# Mutating a minibinder against a SAV-6107-like HEPN domain

The starting design is a 76-residue minibinder that rests two of its three helices, and the loop between them, against a SAV-6107-like HEPN domain-containing protein from Actinomycetes. All structures and binding changes here come from computation on modelled interfaces, and none is measured.

Target sequence: MSATAVLDLLDRSRESLIDARHETTVDRRYQIAHLAALRAGAAVLAARSRPSARVRGMVTVWDLVPALAPELAEWSAVFARCASRRGRVSAREADDLLRDAERFLELVAHSLTR

Starting design: SLEDEARAFIRELASSGVDDFDIDSDFSDFFSSVLSSSFGSDDDLSLDEYVRFLSFFLDLQSELLNFRARRRRRRR

Folding the sequences together gives this model.
Amino acid sequence: MSATAVLDLLDRSRESLIDARHETTVDRRYQIAHLAALRAGAAVLAARSRPSARVRGMVTVWDLVPALAPELAEWSAVFARCASRRGRVSAREADDLLRDAERFLELVAHSLTR
Amino acid sequence: SLEDEARAFIRELASSGVDDFDIDSDFSDFFSSVLSSSFGSDDDLSLDEYVRFLSFFLDLQSELLNFRARRRRRRR
């Protein structure tokens, strides 16, 4: 995967975090924070991709991150819950996810730019 | 193209009832469904191909979130 693709995913994750930080609608803040985490996770996959690596079946970003970036594995568990989350999201839940997504992007950027 | 078909689907969803669409769970199911119909059970994706499709679909998810916001503003 090209360095341009990795940098673009990181930039879009940062854009999403800025958008989420300014979003007053609780559900949208949660959804945008989740999108930011997904973009950062995709950047990890893009940066750690090998020509011979194959993906079978219906795997998710959070299935793949632990294999490619074990140092980030605990974050996969944090964000995997978003897809199974049901019901209304509280302001606290949205703000917690936003903080988690911000921290994750920082760690991803450090891991990929070392 | 796969990208054109996915974009057309999102446009139709936005016009017909996107406000009831659960972006976190329903979009994940949509991504999985498109991959399944494009690649059979015997087909493998390279990780690069997977990431390319993922990046495109996350951009579509972003567009859907922005479209929903615009509709809410116009309806006030």

The binder's third helix lays Leu47, Tyr50, Val51, Leu54 and Leu58 along a largely hydrophobic strip of the target, while its Asp59 pairs with target Arg12 and Arg39. The loop hydrogen-bonds to the backbone of target Val55, and the second helix meets a polar patch around target Gln31, His34 and Arg86. Mutations are always in the binder, and each round starts from the best design so far.

Round 1. Histidine goes in place of Asp24, which touches target Gln31 and hydrogen-bonds to His34, and alanine in place of Ser55, which grazes target Leu9. Against the starting design, the pair is predicted to leave binding about unchanged, and is not kept. His24 loses the Gln31 contact but still bonds to His34, so it may be a fair polar substitute.

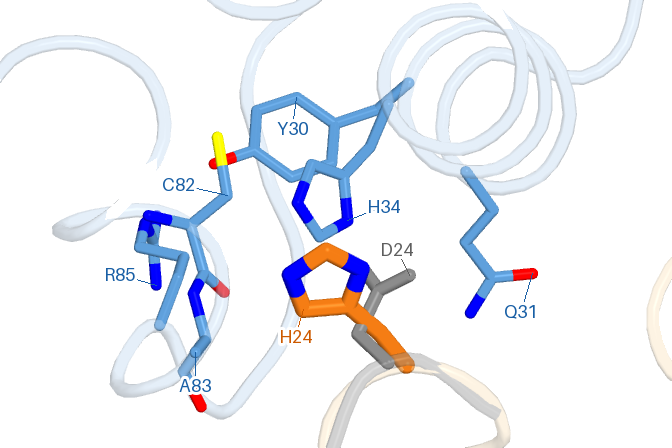
Histidine (orange, new) in place of Asp24 (gray, old), with target residues including Gln31 and His34 in blue. In every panel, a dashed line is a polar contact in that particular model; only those that persist from model to model count as bonds in the text.

Round 2. Glutamate goes in place of Leu58, which lies against target Leu35, Leu38 and Arg39. Leucine replaces Arg68 and aspartate replaces Arg72, which skim target Gln31 and Thr25 respectively. The flag on this set is a large predicted affinity loss, and it is dropped. The binder cannot be placed reliably, leaving no contacts to read. A charge beside the target's leucines may be costly, but no mutation is isolated.

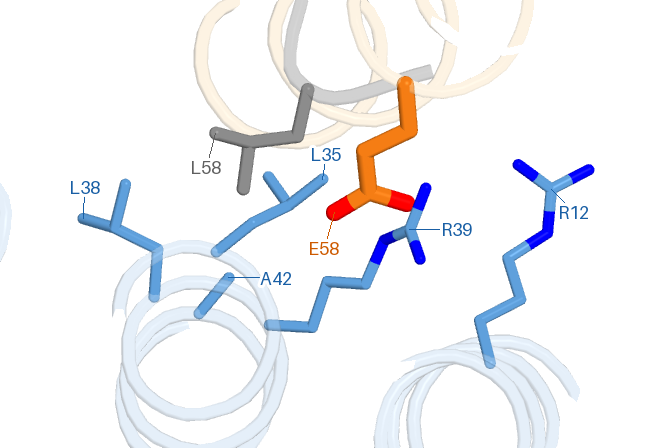
Glutamate in place of Leu58, with target Leu35, Leu38 and Arg39.

Round 3. Serine goes in place of Asp24 at the polar patch, arginine in place of Ser36 against target Met58, and isoleucine in place of binder Leu45, which bonds to target Val55. When it comes to these three, predicted binding stays about where it was, and none is kept. Ser24 only brushes target Gln31 and His34, while the other two hold their contacts. The Val55 bond joins two backbones, which probably explains why it survives a new side chain.

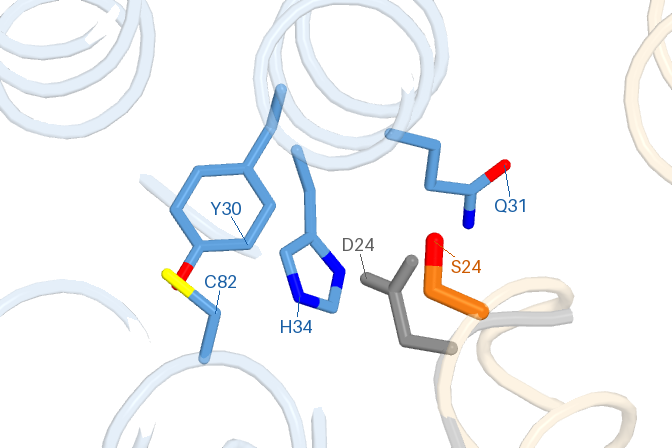
Serine in place of Asp24, with target Gln31 and His34.

Round 4. Threonine goes in place of Asp48, which hydrogen-bonds to target Ser49 and the Met1 backbone, and histidine in place of Arg68, near target Gln31. With these mutations, modelled binding goes down, so both are discarded. Thr48 still touches Met1 but makes neither bond, His68 has no lasting contact, and binder Asp24 loses its bond to target His34. The missing hydrogen bonds may contribute together.

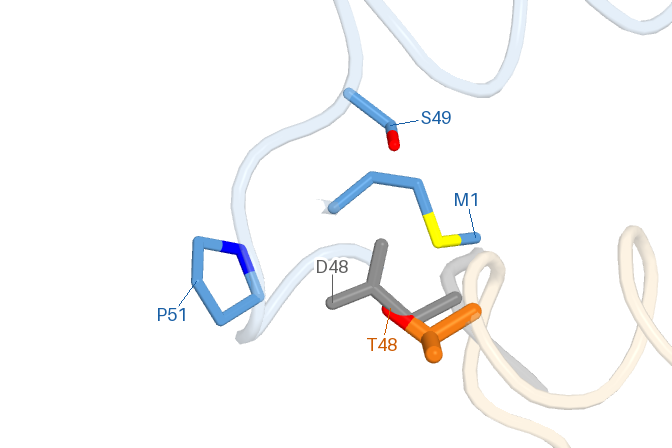
Threonine in place of Asp48, with target Met1, Ser49 and Pro51.

Round 5. Serine goes in place of Asp44, which touches target Arg54 and pairs with Arg56. Methionine replaces Leu54, on target Ala42 and Val61, and phenylalanine replaces Leu65, on target Gln31. So edited, the binder is expected to bind less strongly, and the set is dropped. Phe65 adds target Ile32 and Leu35, but Ser44 gives up the salt bridge and Met54 leaves Ala42. Those losses plausibly outweigh the extra packing.

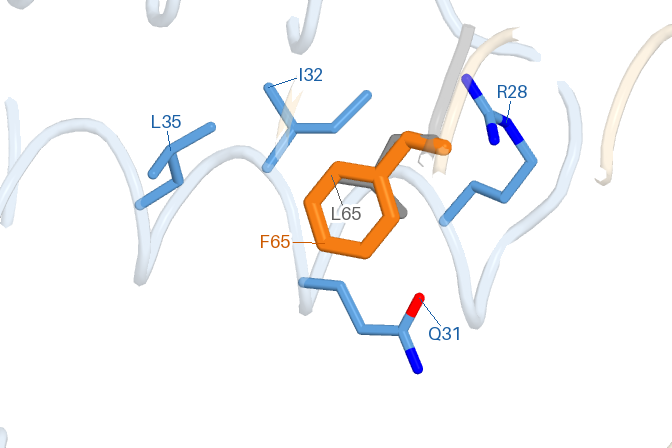
Phenylalanine in place of Leu65, with target Arg28, Gln31, Ile32 and Leu35.

Round 6. Lysine goes in place of Asp24, the partner of target His34, and serine in place of Arg68, which skims target Gln31. In the prediction, the pair appears neutral, and it is not retained. Lys24 reaches the backbone of target Cys82 and Arg85 but no longer hydrogen-bonds to His34, and Ser68 sits free. One set of polar contacts seems to be traded for another of similar worth.

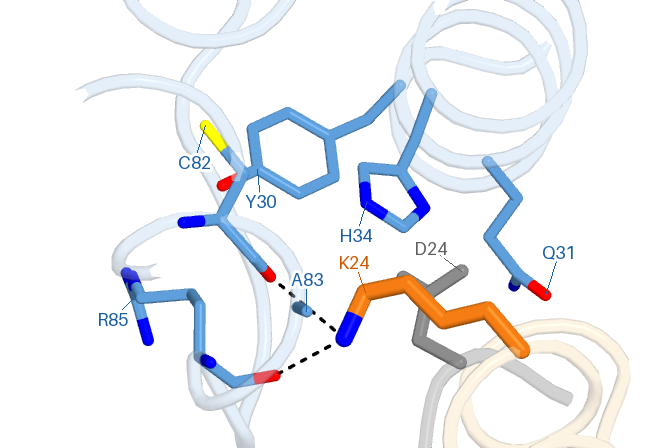
Lysine in place of Asp24, with target Gln31, His34, Cys82 and Arg85.

Round 7. Valine goes in place of Ser62, in light contact with target Leu35 and Arg39, and glutamate in place of Ala69, which rests on target Arg28. Against the best design so far, the result is predicted to be a poorer binder and is set aside. Val62 adds no packing, Glu69 forms a salt bridge with Arg28, and binder Asp24 loses its bond to target His34. These mixed changes do not clearly explain the decline.

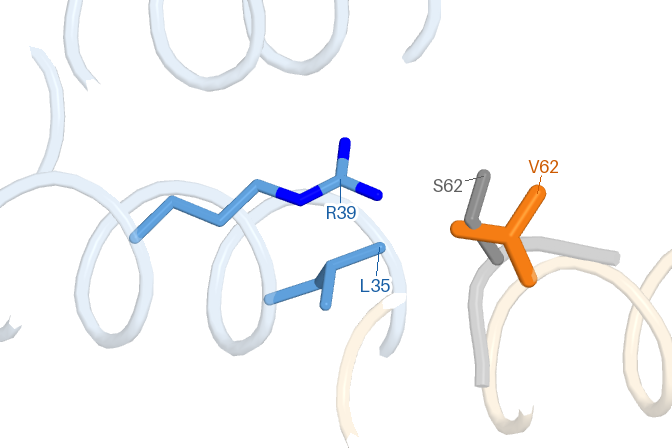
Valine in place of Ser62, with target Leu35 and Arg39.

Round 8. Aspartate goes in place of Glu12, which is off the interface, arginine in place of Ser36 by target Met58, and glycine in place of Leu58 on target Leu35, Leu38 and Arg39. The flag here is a large computed loss of affinity, and nothing is kept. No dependable bound arrangement emerges. Glycine removes packing and can loosen a helix, which may matter in this combination, though its share is unknown.

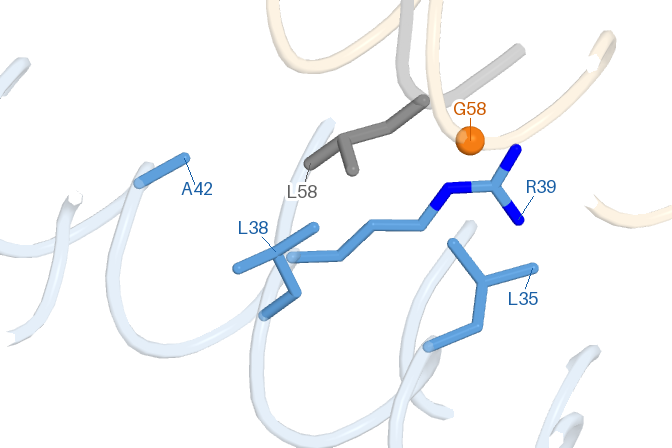
Glycine in place of Leu58, with target Leu35, Leu38, Arg39 and Ala42.

Round 9. Glutamine goes in place of Ile23, lysine in place of Ser33 and aspartate in place of Ser62. The old residues only graze the target, at Gln31, at Met58, and at Leu35 and Arg39 respectively. For this trio, predicted binding gets worse, so it is dropped. Gln23 stays marginal, Lys33 loses contact, and Asp62 gains packing on Leu35 and a salt bridge to Arg39. The contacts do not account for the result.

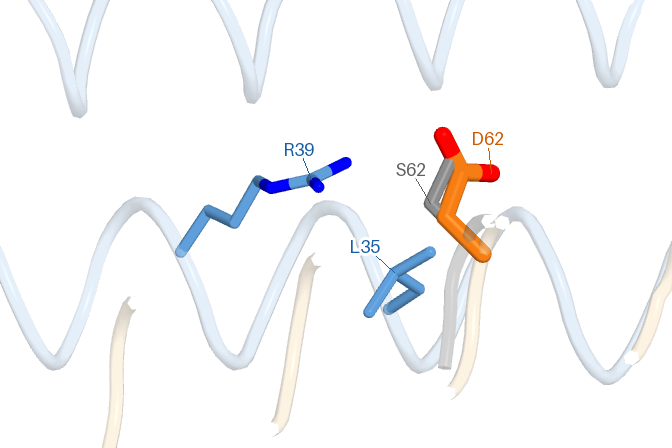
Aspartate in place of Ser62, with target Leu35 and Arg39.

Round 10. Tyrosine goes in place of Ser46, which brushes target Ala53 and Arg54. Isoleucine replaces Asp48, bonded to target Met1 and Ser49, and phenylalanine replaces Val51, nestled among target Met1, Leu45 and Ala46. With all three made, modelled binding falls sharply, and they are discarded. The complex is too uncertain to inspect. A ring may crowd the space that valine fills, and isoleucine cannot make aspartate's side-chain hydrogen bonds.

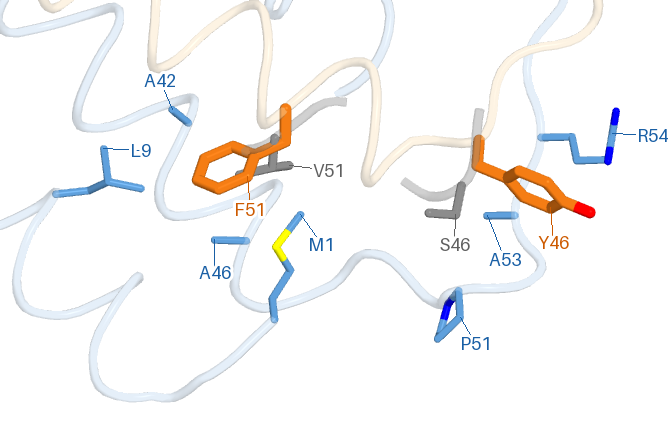
Phenylalanine in place of Val51 and tyrosine in place of Ser46, with target Met1, Ala46, Ala53 and Arg54.

Round 11. Alanine goes in place of Asp24, bonded to target His34. Glutamate replaces both Asp48, bonded to target Met1 and Ser49, and Ser62, near target Leu35 and Arg39. This binder is expected to bind about as strongly, so the starting design stays. Glu62 bridges to target Arg12 and Arg39 but approaches the like charge of target Asp19, and the side-chain hydrogen bonds at binder positions 24 and 48 disappear. Gains and losses may cancel.

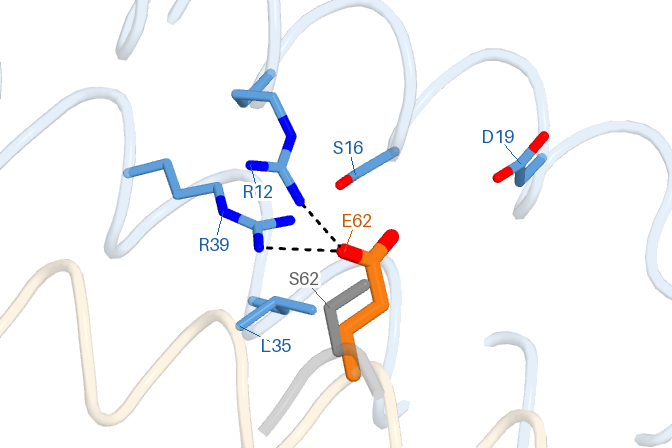
Glutamate in place of Ser62, with target Arg12, Asp19, Leu35 and Arg39.

Round 12. Asparagine goes in place of Asp24, against target Gln31 and His34, and glutamate in place of Asp26, which has no stable contact. By the computation, the pair appears to boost binding, and it becomes the best design so far. Asn24 keeps the His34 bond and adds hydrogen bonds with Gln31, Glu26 pairs with target Arg86, and binder Phe21 settles onto target Asp27 and Gly87. An amide both donates and accepts hydrogen bonds, and glutamate reaches farther than aspartate, so either mutation could be responsible.

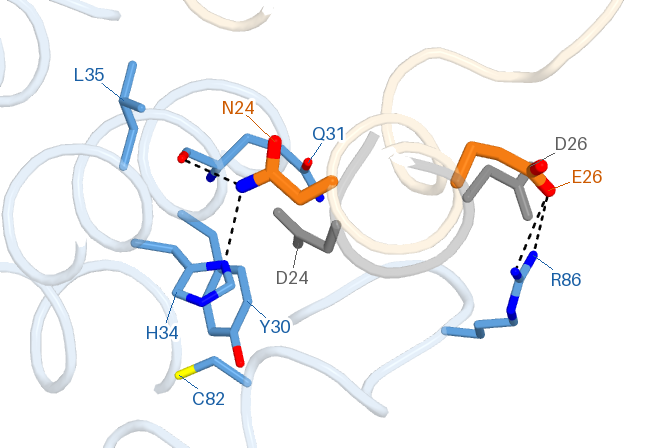
Asparagine in place of Asp24 and glutamate in place of Asp26, with target Gln31, His34 and Arg86.

Round 13. Glycine goes in place of Phe21, which covers target Asp27, Gly87 and Arg88. Glutamine replaces Asn24, bonded to target Gln31 and His34, and isoleucine replaces Leu58 on the hydrophobic strip. Against the round 12 design, these are predicted to leave binding much the same, and are not kept. Gly21 makes little contact, Gln24 bonds to target His34 and the Cys82 backbone, and Ile58 retains target Leu38 and Arg39. The ring at position 21 seems dispensable.

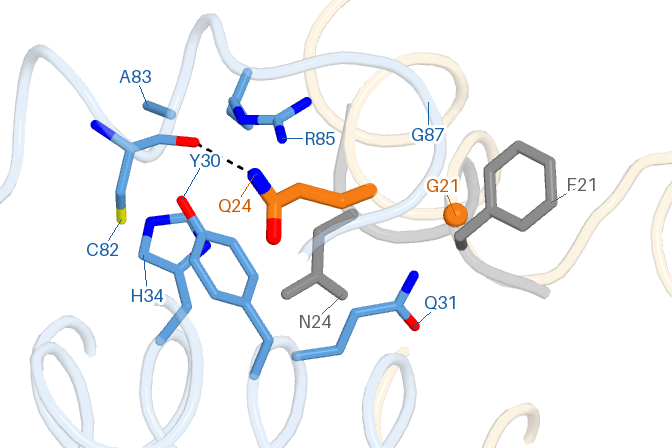
Glutamine in place of Asn24 and glycine in place of Phe21, with target Gln31, His34, Cys82 and Gly87.

Round 14. Alanine goes in place of Phe21, on target Asp27, Gly87 and Arg88. Arginine replaces Ser36, by target Met58, and isoleucine replaces binder Leu45, by target Val55. The flag is a predicted affinity gain, and all three are carried forward. Each position keeps its partners, and binder Asp20 now touches target Arg28, so the contacts explain little. Since Arg36 and Ile45 belong to the neutral set of round 3, an easier fit for alanine is a possible but unproven cause.

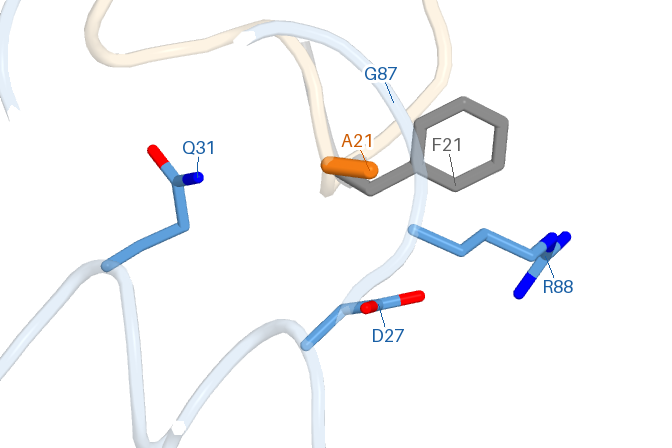
Alanine in place of Phe21, with target Asp27, Gln31, Gly87 and Arg88.

Round 15. Serine goes in place of binder Asp19, which pairs with target Arg88 and lies near Asp27. Arginine replaces Ala21 on that same patch, and serine replaces binder Leu35, which grazes target Gly57. When it comes to this set, computed binding gets worse, and it is dropped. Ser19 loses the salt bridge, while Arg21 pairs with Asp27 but sits near the positive Arg88. Poorer charge matching is plausible, as is a less stable binder without the leucine.

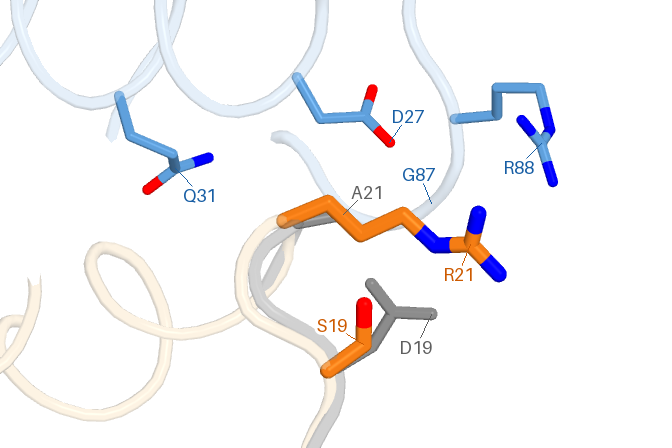
Arginine in place of Ala21 and serine in place of Asp19, with target Asp27, Gly87 and Arg88.

Round 16. Threonine goes in place of Asp20, which leans on target Arg28, and glycine in place of Leu58, against target Leu35, Leu38 and Arg39. With both made, predicted binding goes down, and the round 14 design stands. Thr20 still touches Arg28, while Gly58 hardly reaches the target. Losing packing and an acid near an arginine, with little gained elsewhere, may be the cause.

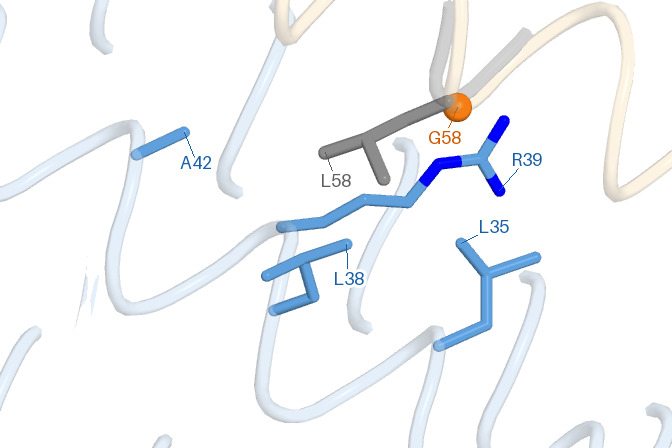
Glycine in place of Leu58, with target Leu35, Leu38 and Arg39.

Round 17. Alanine goes in place of Ser25, which touches target Arg86 and bonds to the Arg85 backbone. Histidine replaces Ser28, which has no regular partner, and glycine again replaces Leu58 on the hydrophobic strip. So edited, the binder is expected to bind more strongly, and the set is kept. Ala25 stays on Arg86, His28 gains packing against target His34 and Ala83, and the Gly58 backbone bonds to target Arg39. Given the losses with Gly58 in rounds 8 and 16, the second-helix mutations are the likelier source of the gain, though neither is tested alone.

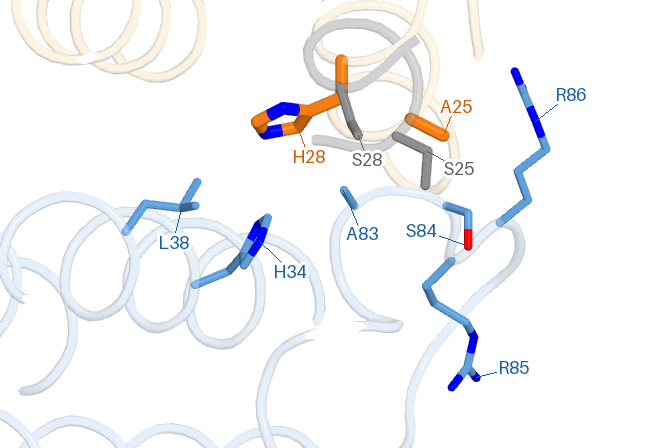
Alanine in place of Ser25 and histidine in place of Ser28, with target His34, Ala83, Arg85 and Arg86.

The round 17 design is the best overall. It combines the mutations of rounds 12, 14 and 17, and is predicted to bind far better than the starting design, with a confidently modelled interface.

Final design: SLEDEARAFIRELASSGVDDADINAEFHDFFSSVLRSSFGSDDDISLDEYVRFLSFFGDLQSELLNFRARRRRRRR

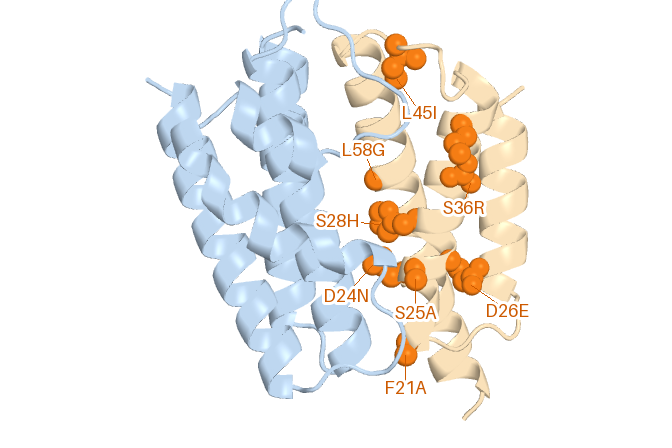
The final complex, with the target pale blue, the binder pale orange and side chains that differ from the start as orange spheres.

Against this target, the predictions favor a hydrophobic face of binder Leu47, Tyr50, Val51 and Leu54 over the strip around target Ala42, Leu45 and Val61, with binder position 45 bonded to the backbone of target Val55. They also favor acids facing the target's arginines: binder Asp19 at Arg88, Glu26 and Asp29 at Arg86, Asp44 at Arg54, and Asp59 at Arg12 and Arg39. Every predicted gain includes a second-helix mutation. The preferred combination there has alanines at 21 and 25, histidine at 28 and asparagine at the otherwise tolerant position 24, bonded to target His34.

What to avoid is less certain, because the mutations come in groups. The predictions disfavor sets that put an aromatic ring at binder position 51, a charge at 58, arginine at 21 or a non-acidic residue at 19, 44 or 48. Glycine at 58 succeeds only alongside Ala25 and His28, and sets that add salt bridges from position 62 or 69 bring no predicted benefit.